Interviewer: The target is a bacterial flavin reductase like domain-containing protein: MDHATTYLTKVDINSLQFNPCIEIGRNWMLITGGSPDAWNTMTASWGGMGHLWNKDVCFIFVRRNRHTWKFIQEGELFALSFFDASWKKALAYCGSVSGRDVDKTVETGLQPLALPGGSVTFRQARLVVECRKLYTGQIAPEGFLDPSLLDFYPEKQWHDMYVGEIIGLFSGRTE

The starting binder is a nanobody, numbered sequentially rather than by an antibody scheme: QVQLVESGGGLVQPGRSLRLSCAASGYIFEGALLAWYRQAPGKQRELVASIYDEDFINYADSVKGRFTISRDNGKNTVYLQMNSLKPEDTAVYYCNVPLEEYWGQGTQVTVSS

Backbone model:
């Protein structure tokens, strides 16, 4: 696996222009768990970025039935990868199949890269956020103040939530 | 409130056809990844087909050449045309928006002589 620093440039969070509602909710991202030796990725449109415990953090939400869940739960790191519109079909593919059943890199042409922290991203990414897990929780049934949101959980398959400290931020070489 | 409502299921003989429809309320399908899944008794729910746009459509190997997924954004509806049906296609079929994790209630398809 090639190293991310060959193709991506480390950037400062102070220069970042990032609307999470658009970048995550409308443009989507890949959430990648594991290490260069054993990793898995999934497309996500739920998540966030913010500031908590005096750290810059990301919030991700993963159901336990997703194949990527095990890689996120058992590892110390995860990575968020964002792409321009020309890669939207690859994200749609990654969102419609399981990494248990197919090699998503072969089917999409995404080239995996090893991040400096020990996680995985892709050469084609426009923006990469490498995170170290700080906290895990769950969207618990007792917390729903709007009961209509329970319609997302007809089989009680609650999302695990992970809070990750941003330890690296990288952009494609398009300065 | 988002609702996905499947219709068009039923009992049919092998070799026949069915067309499933899924209409959404409270959610706009245009621009979304849409999918059909199925679950046979005692088996895990499996992807049957997915569609992003007319240039990106995926099928499970077991249904390629027999099933066709399509969408009509004007009617906020996704379709599954199922031709040359086999007994092994017997399942509950679910409409799904994978990235938003919305699911329909399902429609039963039974292929039996």
């Amino acid at each position: 696996m090639d190293h991310a620093t060959t193709y991506l440039t480390k950037v400062d969070i102070n220069s970042l222009q990032f609307n999470p509602c658009i970048e995550i909710g409308r443009n989507w991202m890949l959430i990648t768990g594991g290490s260069p030796d054993a990793w898995n990725t999934m497309t996500a449109s739920w998540g966030g970025m913010g500031h908590l415990w005096n750290k810059d953090v990301c919030f991700i939400f993963v159901r336990r039935n997703r194949h990527t869940w095990k890689f996120i739960q058992e590892g110390e790191l995860f990575a968020l990868s964002f792409f321009d519109a020309s890669w939207k079909k690859a994200l749609a593919y990654c969102g419609s199949v399981s990494g248990r059943d197919v090699d998503k890199t072969v089917e999409t042409g995404l080239q995996p890269l090893a991040l400096p922290g020990g996680s995985v991203t892709f050469r084609q990414a426009r923006l990469v956020v490498e995170c170290r897990k700080l906290y895990t929780g769950q969207i618990a049934p007792e917390g729903f103040l709007d009961p209509s949101l329970l319609d997302f959980y007809p089989e009680k398959q609650w999302h695990d939530m992970y809070v990750g400290e941003i330890i690296g931020l990288f952009s494609g070489r398009t300065e | 409130q988002v609702q996905l409502v499947e219709s068009g299921g039923g009992l049919v003989q092998p070799g026949r056809s069915l067309r499933l429809s899924c209409a959404a309320s409270g959610y706009i399908f245009e621009g979304a990844l849409l999918a059909w899944y199925r679950q046979a008794p005692g088996k895990q729910r499996e992807l049957v087909a997915s569609i992003y746009d007319e240039d990106f459509i995926n099928y499970a190997d077991s249904v390629k050449g027999r099933f066709t997924i399509s969408r009509d954004n004007g009617k906020n509806t996704v379709y599954l045309q199922m031709n040359s049906l086999k007994p092994e296609d017997t399942a509950v079929y679910y409409c799904n928006v994978p990235l938003e994790e919305y699911w329909g209630q399902g429609t039963q398809v039974t292929v039996s002589s």

How does it sit?

Designer: Every structure and outcome here is computed, and none is measured. The binder's L33 in CDR1, Y52, F56 and N58 in CDR2, and framework L47 cover a helical stretch of the target from K88 to S96. In CDR3, L99 lies against target W28 and T43, with a backbone hydrogen bond to S45, while Y102 rests on target F152. Salt bridges join binder D55 to target K89, binder R45 to target E155, and binder E101 to target R63 and R66.

Interviewer: Does E54D+P98I improve recognition of the target?

Designer: Yes, predicted recognition improves greatly, and both mutations carry forward. In CDR3, P98 only grazes target G95, whereas I98 packs against S96. Position 54 in CDR2 makes no lasting contact either way. Isoleucine's reach and freer backbone may explain the gain, though the mutations aren't separated.

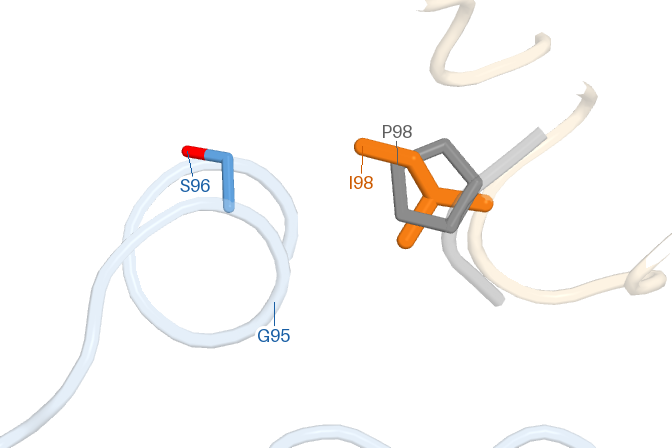
P98I beside target G95 and S96, with the old side chain gray, the new one orange and target residues blue. These views use one predicted model apiece and draw its polar contacts as dashes; the text counts only contacts that most of the models share.

Interviewer: If the binder carried Y52F+L99F, would binding get stronger?

Designer: No, it is predicted to weaken. F52 keeps the tyrosine's neighbors, and F99 adds target A92 and G95, but binder I98 loses S96. The larger ring may crowd its neighbor, or the missing hydroxyl at 52 may matter.

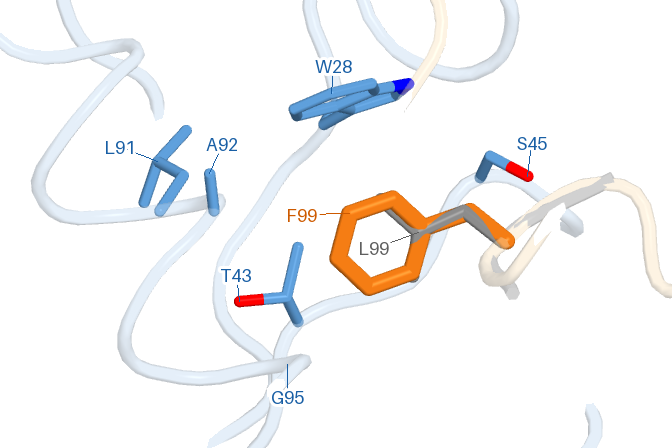
L99F among target W28, T43, S45, A92 and G95.

Interviewer: How does G31Q+L99D change affinity?

Designer: It probably lowers it sharply, with no reliable pose predicted. G31 in CDR1 only brushes target W28, but L99 nestles against W28 and T43. Putting a charged aspartate in that largely nonpolar spot is a plausible cost.

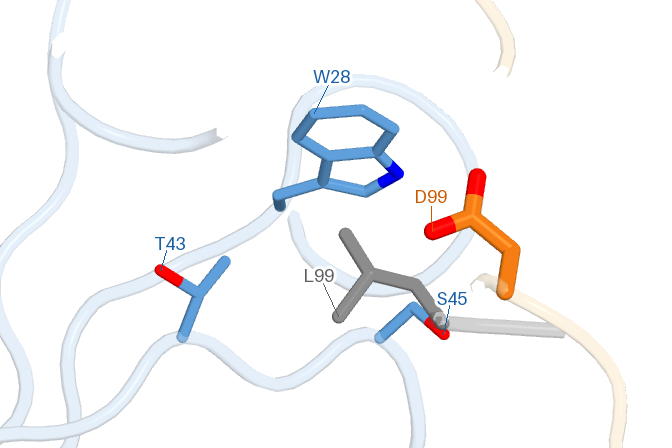
L99D laid onto the earlier pose, near target W28, T43 and S45.

Interviewer: Is Y52F+F56S worth it?

Designer: Probably not; predicted binding falls steeply. Serine gives up the binder's ring contacts with target A92 and Y93, F52 loses W28 and K88, and the pose shifts. I infer that the two CDR2 rings help seat the binder on the helix.

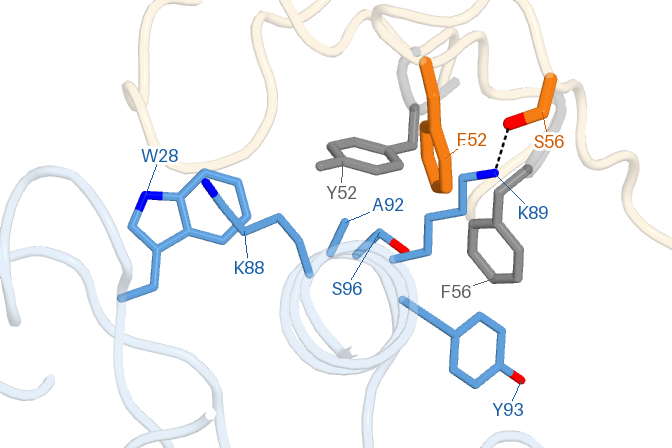
Y52F+F56S near target W28, K88, K89, A92 and Y93.

Interviewer: With I98G+E101D, would the binder hold on more firmly?

Designer: No, far less firmly in the prediction. Glycine removes the packing on target S96. The shorter D101 trades target W46 and the R63 salt bridge for a hydrogen bond to N65. The binder also shifts, perhaps because CDR3 loses support.

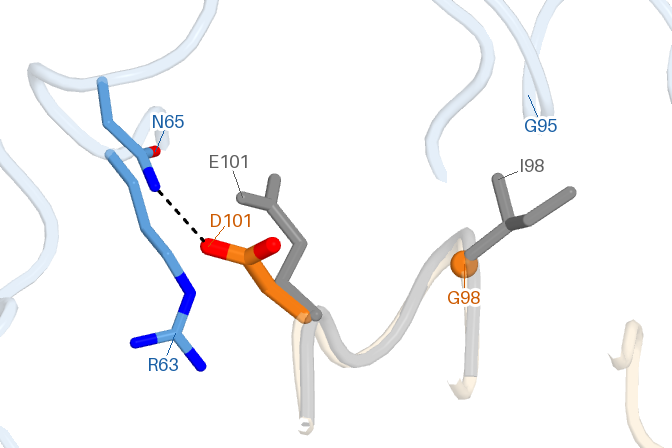
I98G+E101D near target R63, N65 and G95, with the old binder laid onto the new pose.

Interviewer: Could G31F+E101I give a tighter hold?

Designer: No, a much looser one is expected, and no pose is dependable. G31F adds bulk near target W28, while E101I replaces the acid facing target R63 with a branched hydrocarbon. Either could be hard to accommodate.

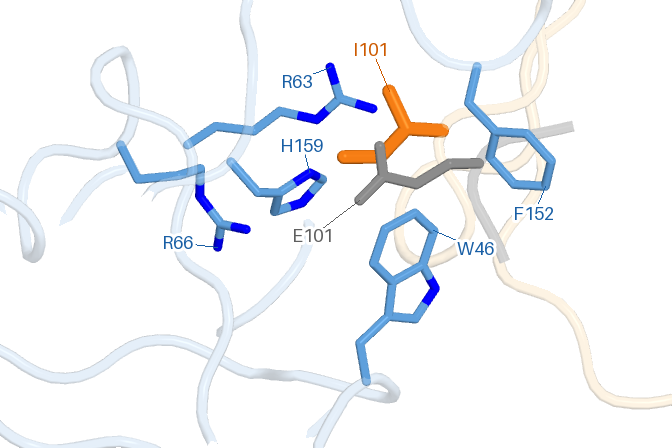
E101I near target W46, R63 and R66.

Interviewer: Does L33F+L99D improve recognition?

Designer: No, predicted recognition is far worse, without a credible pose. Binder L33 fits against the small target residues A92 and G95, where a ring may lack room. Aspartate again replaces leucine at 99, so L33F can't be judged alone.

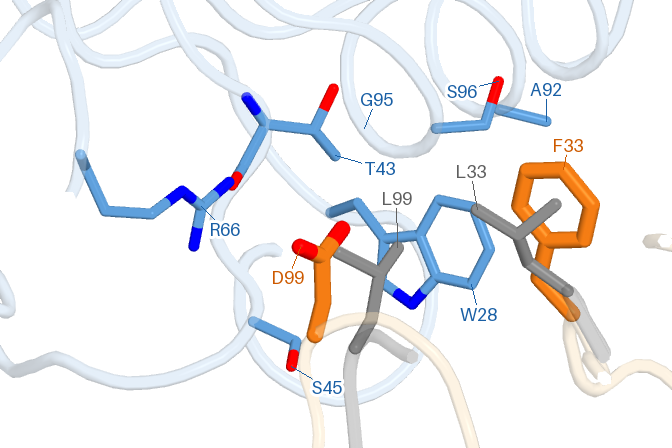
L33F+L99D around target W28, T43, A92 and G95.

Interviewer: Would L99W+Y102N make binding stronger?

Designer: No, it should weaken greatly, and the predicted placement is uncertain. Tryptophan may be too large for the space beside target W28 and T43, and asparagine removes the ring that meets target F152.

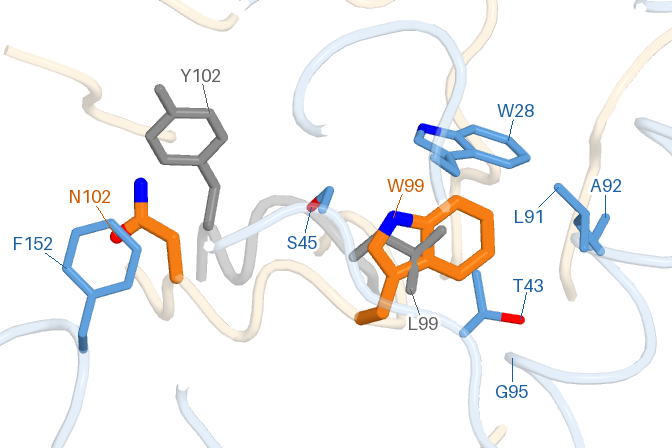
L99W+Y102N near target W28, T43 and F152.

Interviewer: What does L99S+Y102H do to affinity?

Designer: It probably lowers it a great deal. S99 keeps target W28 and the backbone bond to S45 but loses T43, while H102 still meets F152. Both side chains are smaller and more polar, so they likely bury less nonpolar surface.

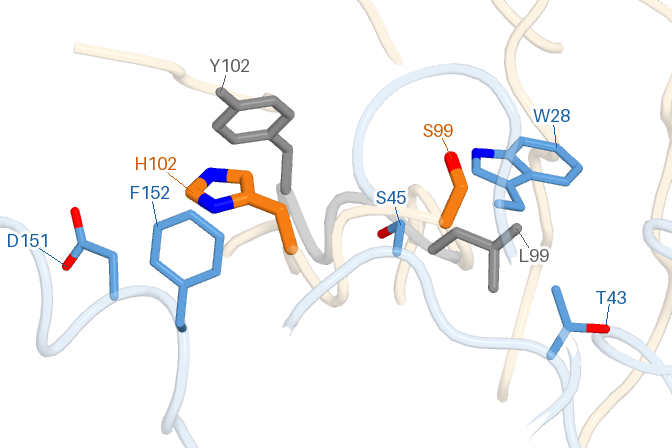
L99S+Y102H beside target W28, T43, S45 and F152.

Interviewer: Is G31I+S50G worth making?

Designer: Probably not; binding is predicted to fall. I31 reaches target R26, but glycine at 50 in CDR2 gives up a light touch on target S96. Elsewhere, binder R45 loses its packing on E155 and binder E101 loses W46, which may outweigh the new contacts.

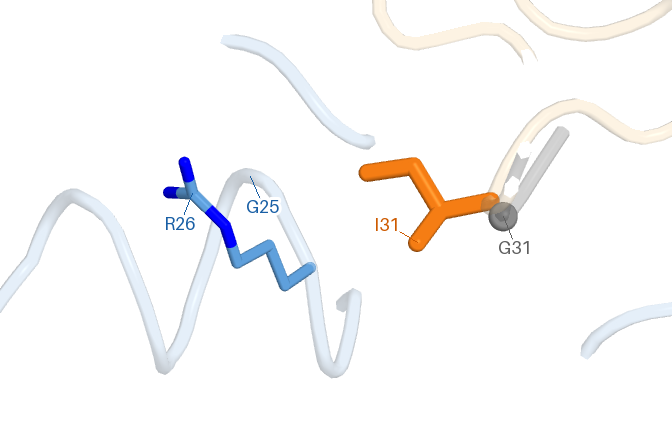
G31I near target G25 and R26, with the old binder laid onto the new pose.

Interviewer: Would the binder grip more firmly with Y52L+F56K?

Designer: No, the predicted grip is much weaker, with no trustworthy pose. Both rings over target A92 disappear, and the new lysine brings positive charge near target K89, which may repel it.

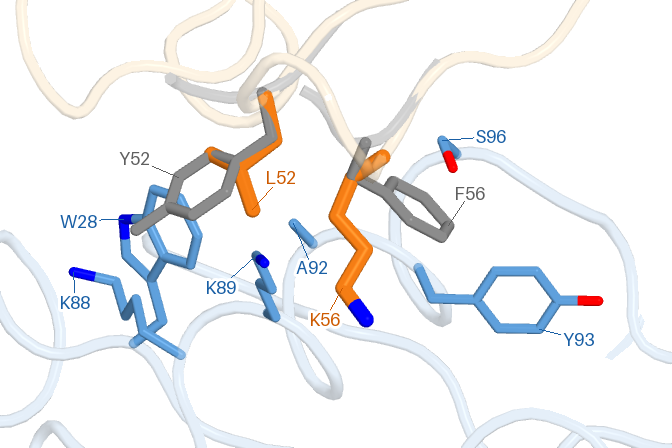
Y52L+F56K laid onto the earlier pose, near target W28, K88, K89, A92 and Y93.

Interviewer: Could N58D+E101D tighten the hold?

Designer: No, the modelled hold is far looser. Position 58 merely skims the target before and after. D101 retains the salt bridge to target R63 but loses W46, and binder R45 loses P154. These modest changes don't fully explain so large a drop.

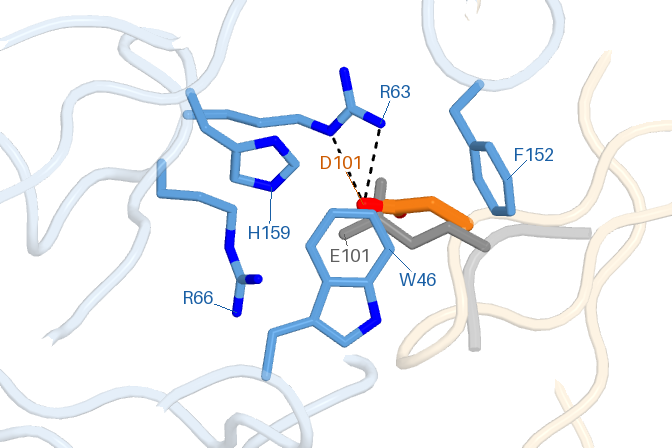
E101D near target W46, R63 and R66.

Interviewer: Is recognition better with I98Y+L99Q?

Designer: No, it is predicted to be much worse, and no convincing pose emerges. Tyrosine adds bulk by target S96, and glutamine puts a polar amide against W28 and T43. Either may spoil the fit of CDR3.

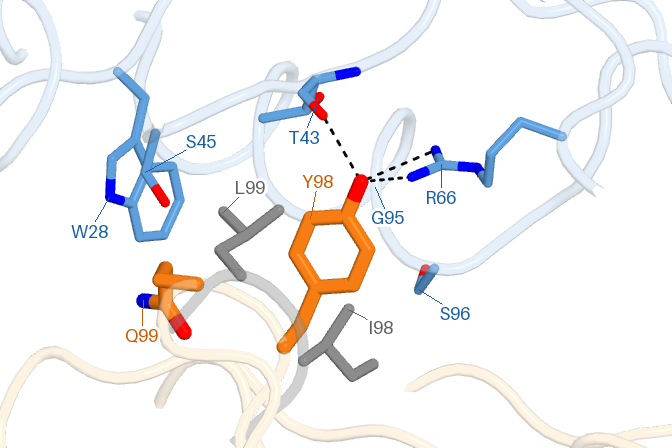
I98Y+L99Q around target W28, T43, G95 and S96.

Interviewer: If the binder carried S50R+E101G, would binding strengthen?

Designer: Yes, it is predicted to, and this becomes the best design so far. Where serine barely reaches target S96, R50 packs against it and hydrogen bonds to its backbone. G101 gives up target W46 and R63, and binder Y52 and I98 lose contacts too. Arginine's bond or glycine's flexibility may compensate; either way, that salt bridge is dispensable here.

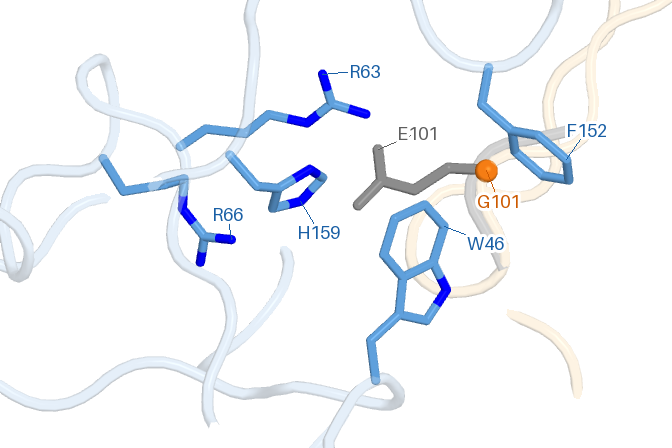
E101G near target W46, R63 and F152.

Interviewer: How does N58Y+G101E change affinity?

Designer: It probably lowers it steeply. Position 58 has no stable contact before or after. E101 regains target W46 and R63 and hydrogen bonds to H159, while binder R45 swaps its packing on P154 and E155 for a salt bridge. Extra polar contacts may not repay the cost of shedding water.

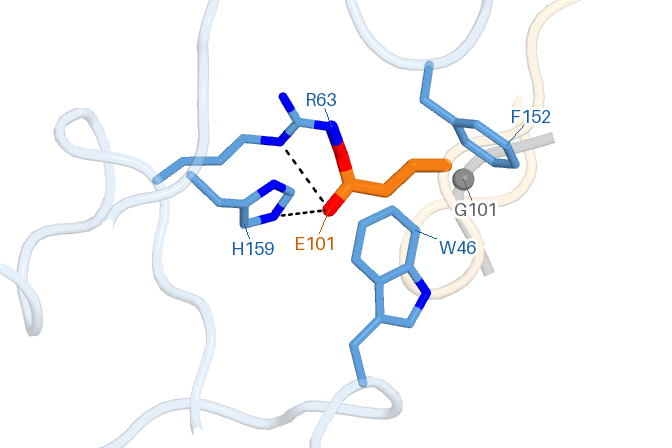
G101E among target W46, R63, F152 and H159.

Interviewer: Is R50S+N58Y worth it?

Designer: Probably, yes. A gain is predicted, making this the best design so far. S50 hydrogen bonds to target S96, and Y58 now packs on S96 and V97. Binder L33, L47 and Y52 pick up G95, S96 and W28, respectively. Y58 makes no such contact in the design with R50 and E101, so its value seems to depend on its surroundings.

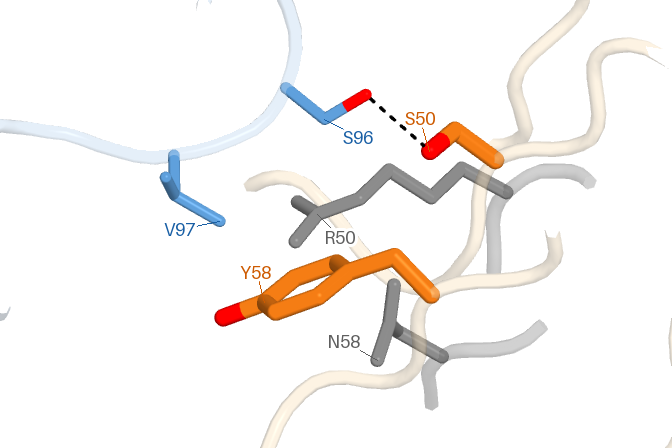
R50S+N58Y beside target S96 and V97.

Interviewer: Would Y52G+Y102S hold the target more firmly?

Designer: No, much less firmly by prediction. Glycine forfeits the tyrosine's packing on target W28, K88 and A92. S102 still touches target F152 and adds D151, so I suspect the gap at 52, though both rings go at once.

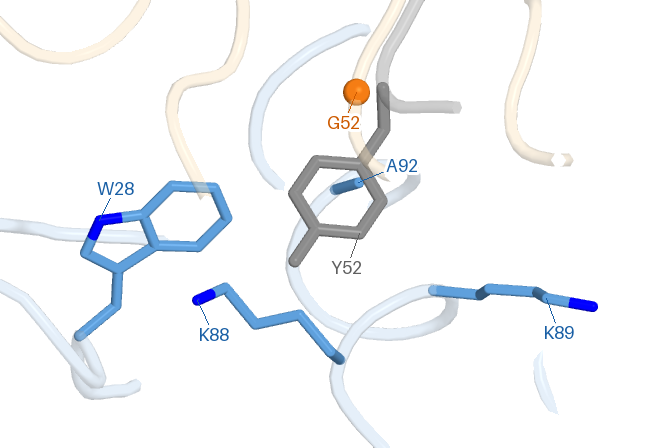
Y52G near target W28, K88, K89 and A92.

Interviewer: Could G31L+F56Y give a tighter hold?

Designer: No, a far looser hold is predicted. L31 only grazes target W28, as glycine does, and Y56 keeps A92 and Y93. The contacts don't explain the loss.

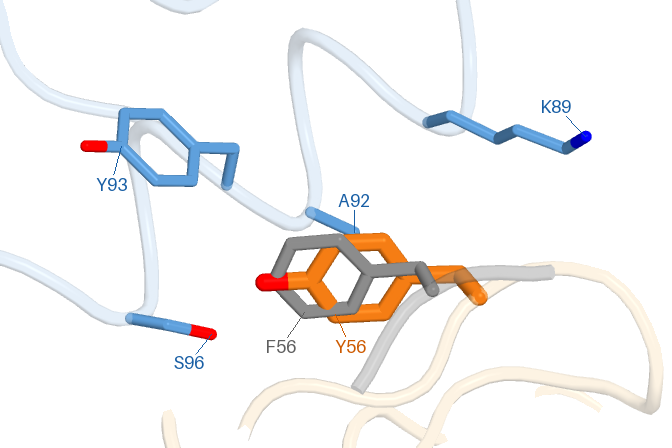
F56Y beside target K89, A92, Y93 and S96.

Interviewer: Which design comes out best overall?

Designer: The one carrying E54D+N58Y+P98I+E101G, with position 50 back to serine. It has a confidently modelled interface and is predicted to bind far better than the start. Its sequence is: QVQLVESGGGLVQPGRSLRLSCAASGYIFEGALLAWYRQAPGKQRELVASIYDDDFIYYADSVKGRFTISRDNGKNTVYLQMNSLKPEDTAVYYCNVILEGYWGQGTQVTVSS

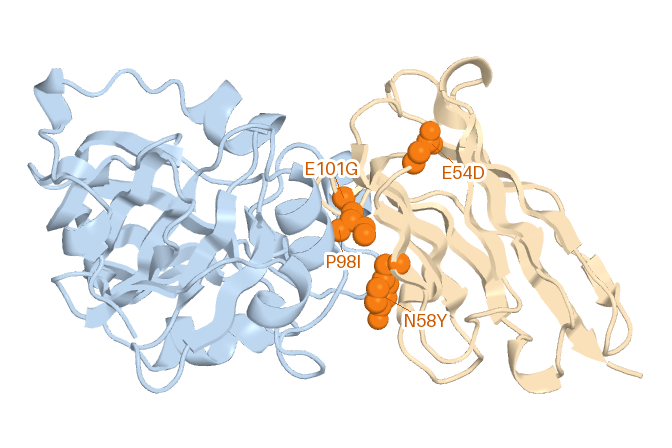
The final complex, with the target pale blue, the binder pale orange and side chains that differ from the start as orange spheres.

Interviewer: What does this target want from a binder?

Designer: The predictions favor close packing along the target's helix, with binder L33 on A92 and G95, Y52 on W28, K88 and A92, and F56 on A92 and Y93. Binder L47, S50 and Y58 gather around target S96, and D55 supplies an acid for K89.

In CDR3, they favor a medium-sized nonpolar leucine at 99 against target W28 and T43, with backbone bonds to S45 and W46. They also favor glycine at 101 and a tyrosine ring at 102 on target F152. Isoleucine stays at 98, although it has no steady contact in the final design. Framework R45 and W103 pack on target P154.

Designs fare worse with polar or aromatic replacements at 99, substitutes for Y52, F56 or Y102, or a side chain added at 31. Those mutations all come in pairs, so individual blame is uncertain. Overall, the predictions favor preserving the fit of these leucines and rings over adding salt bridges.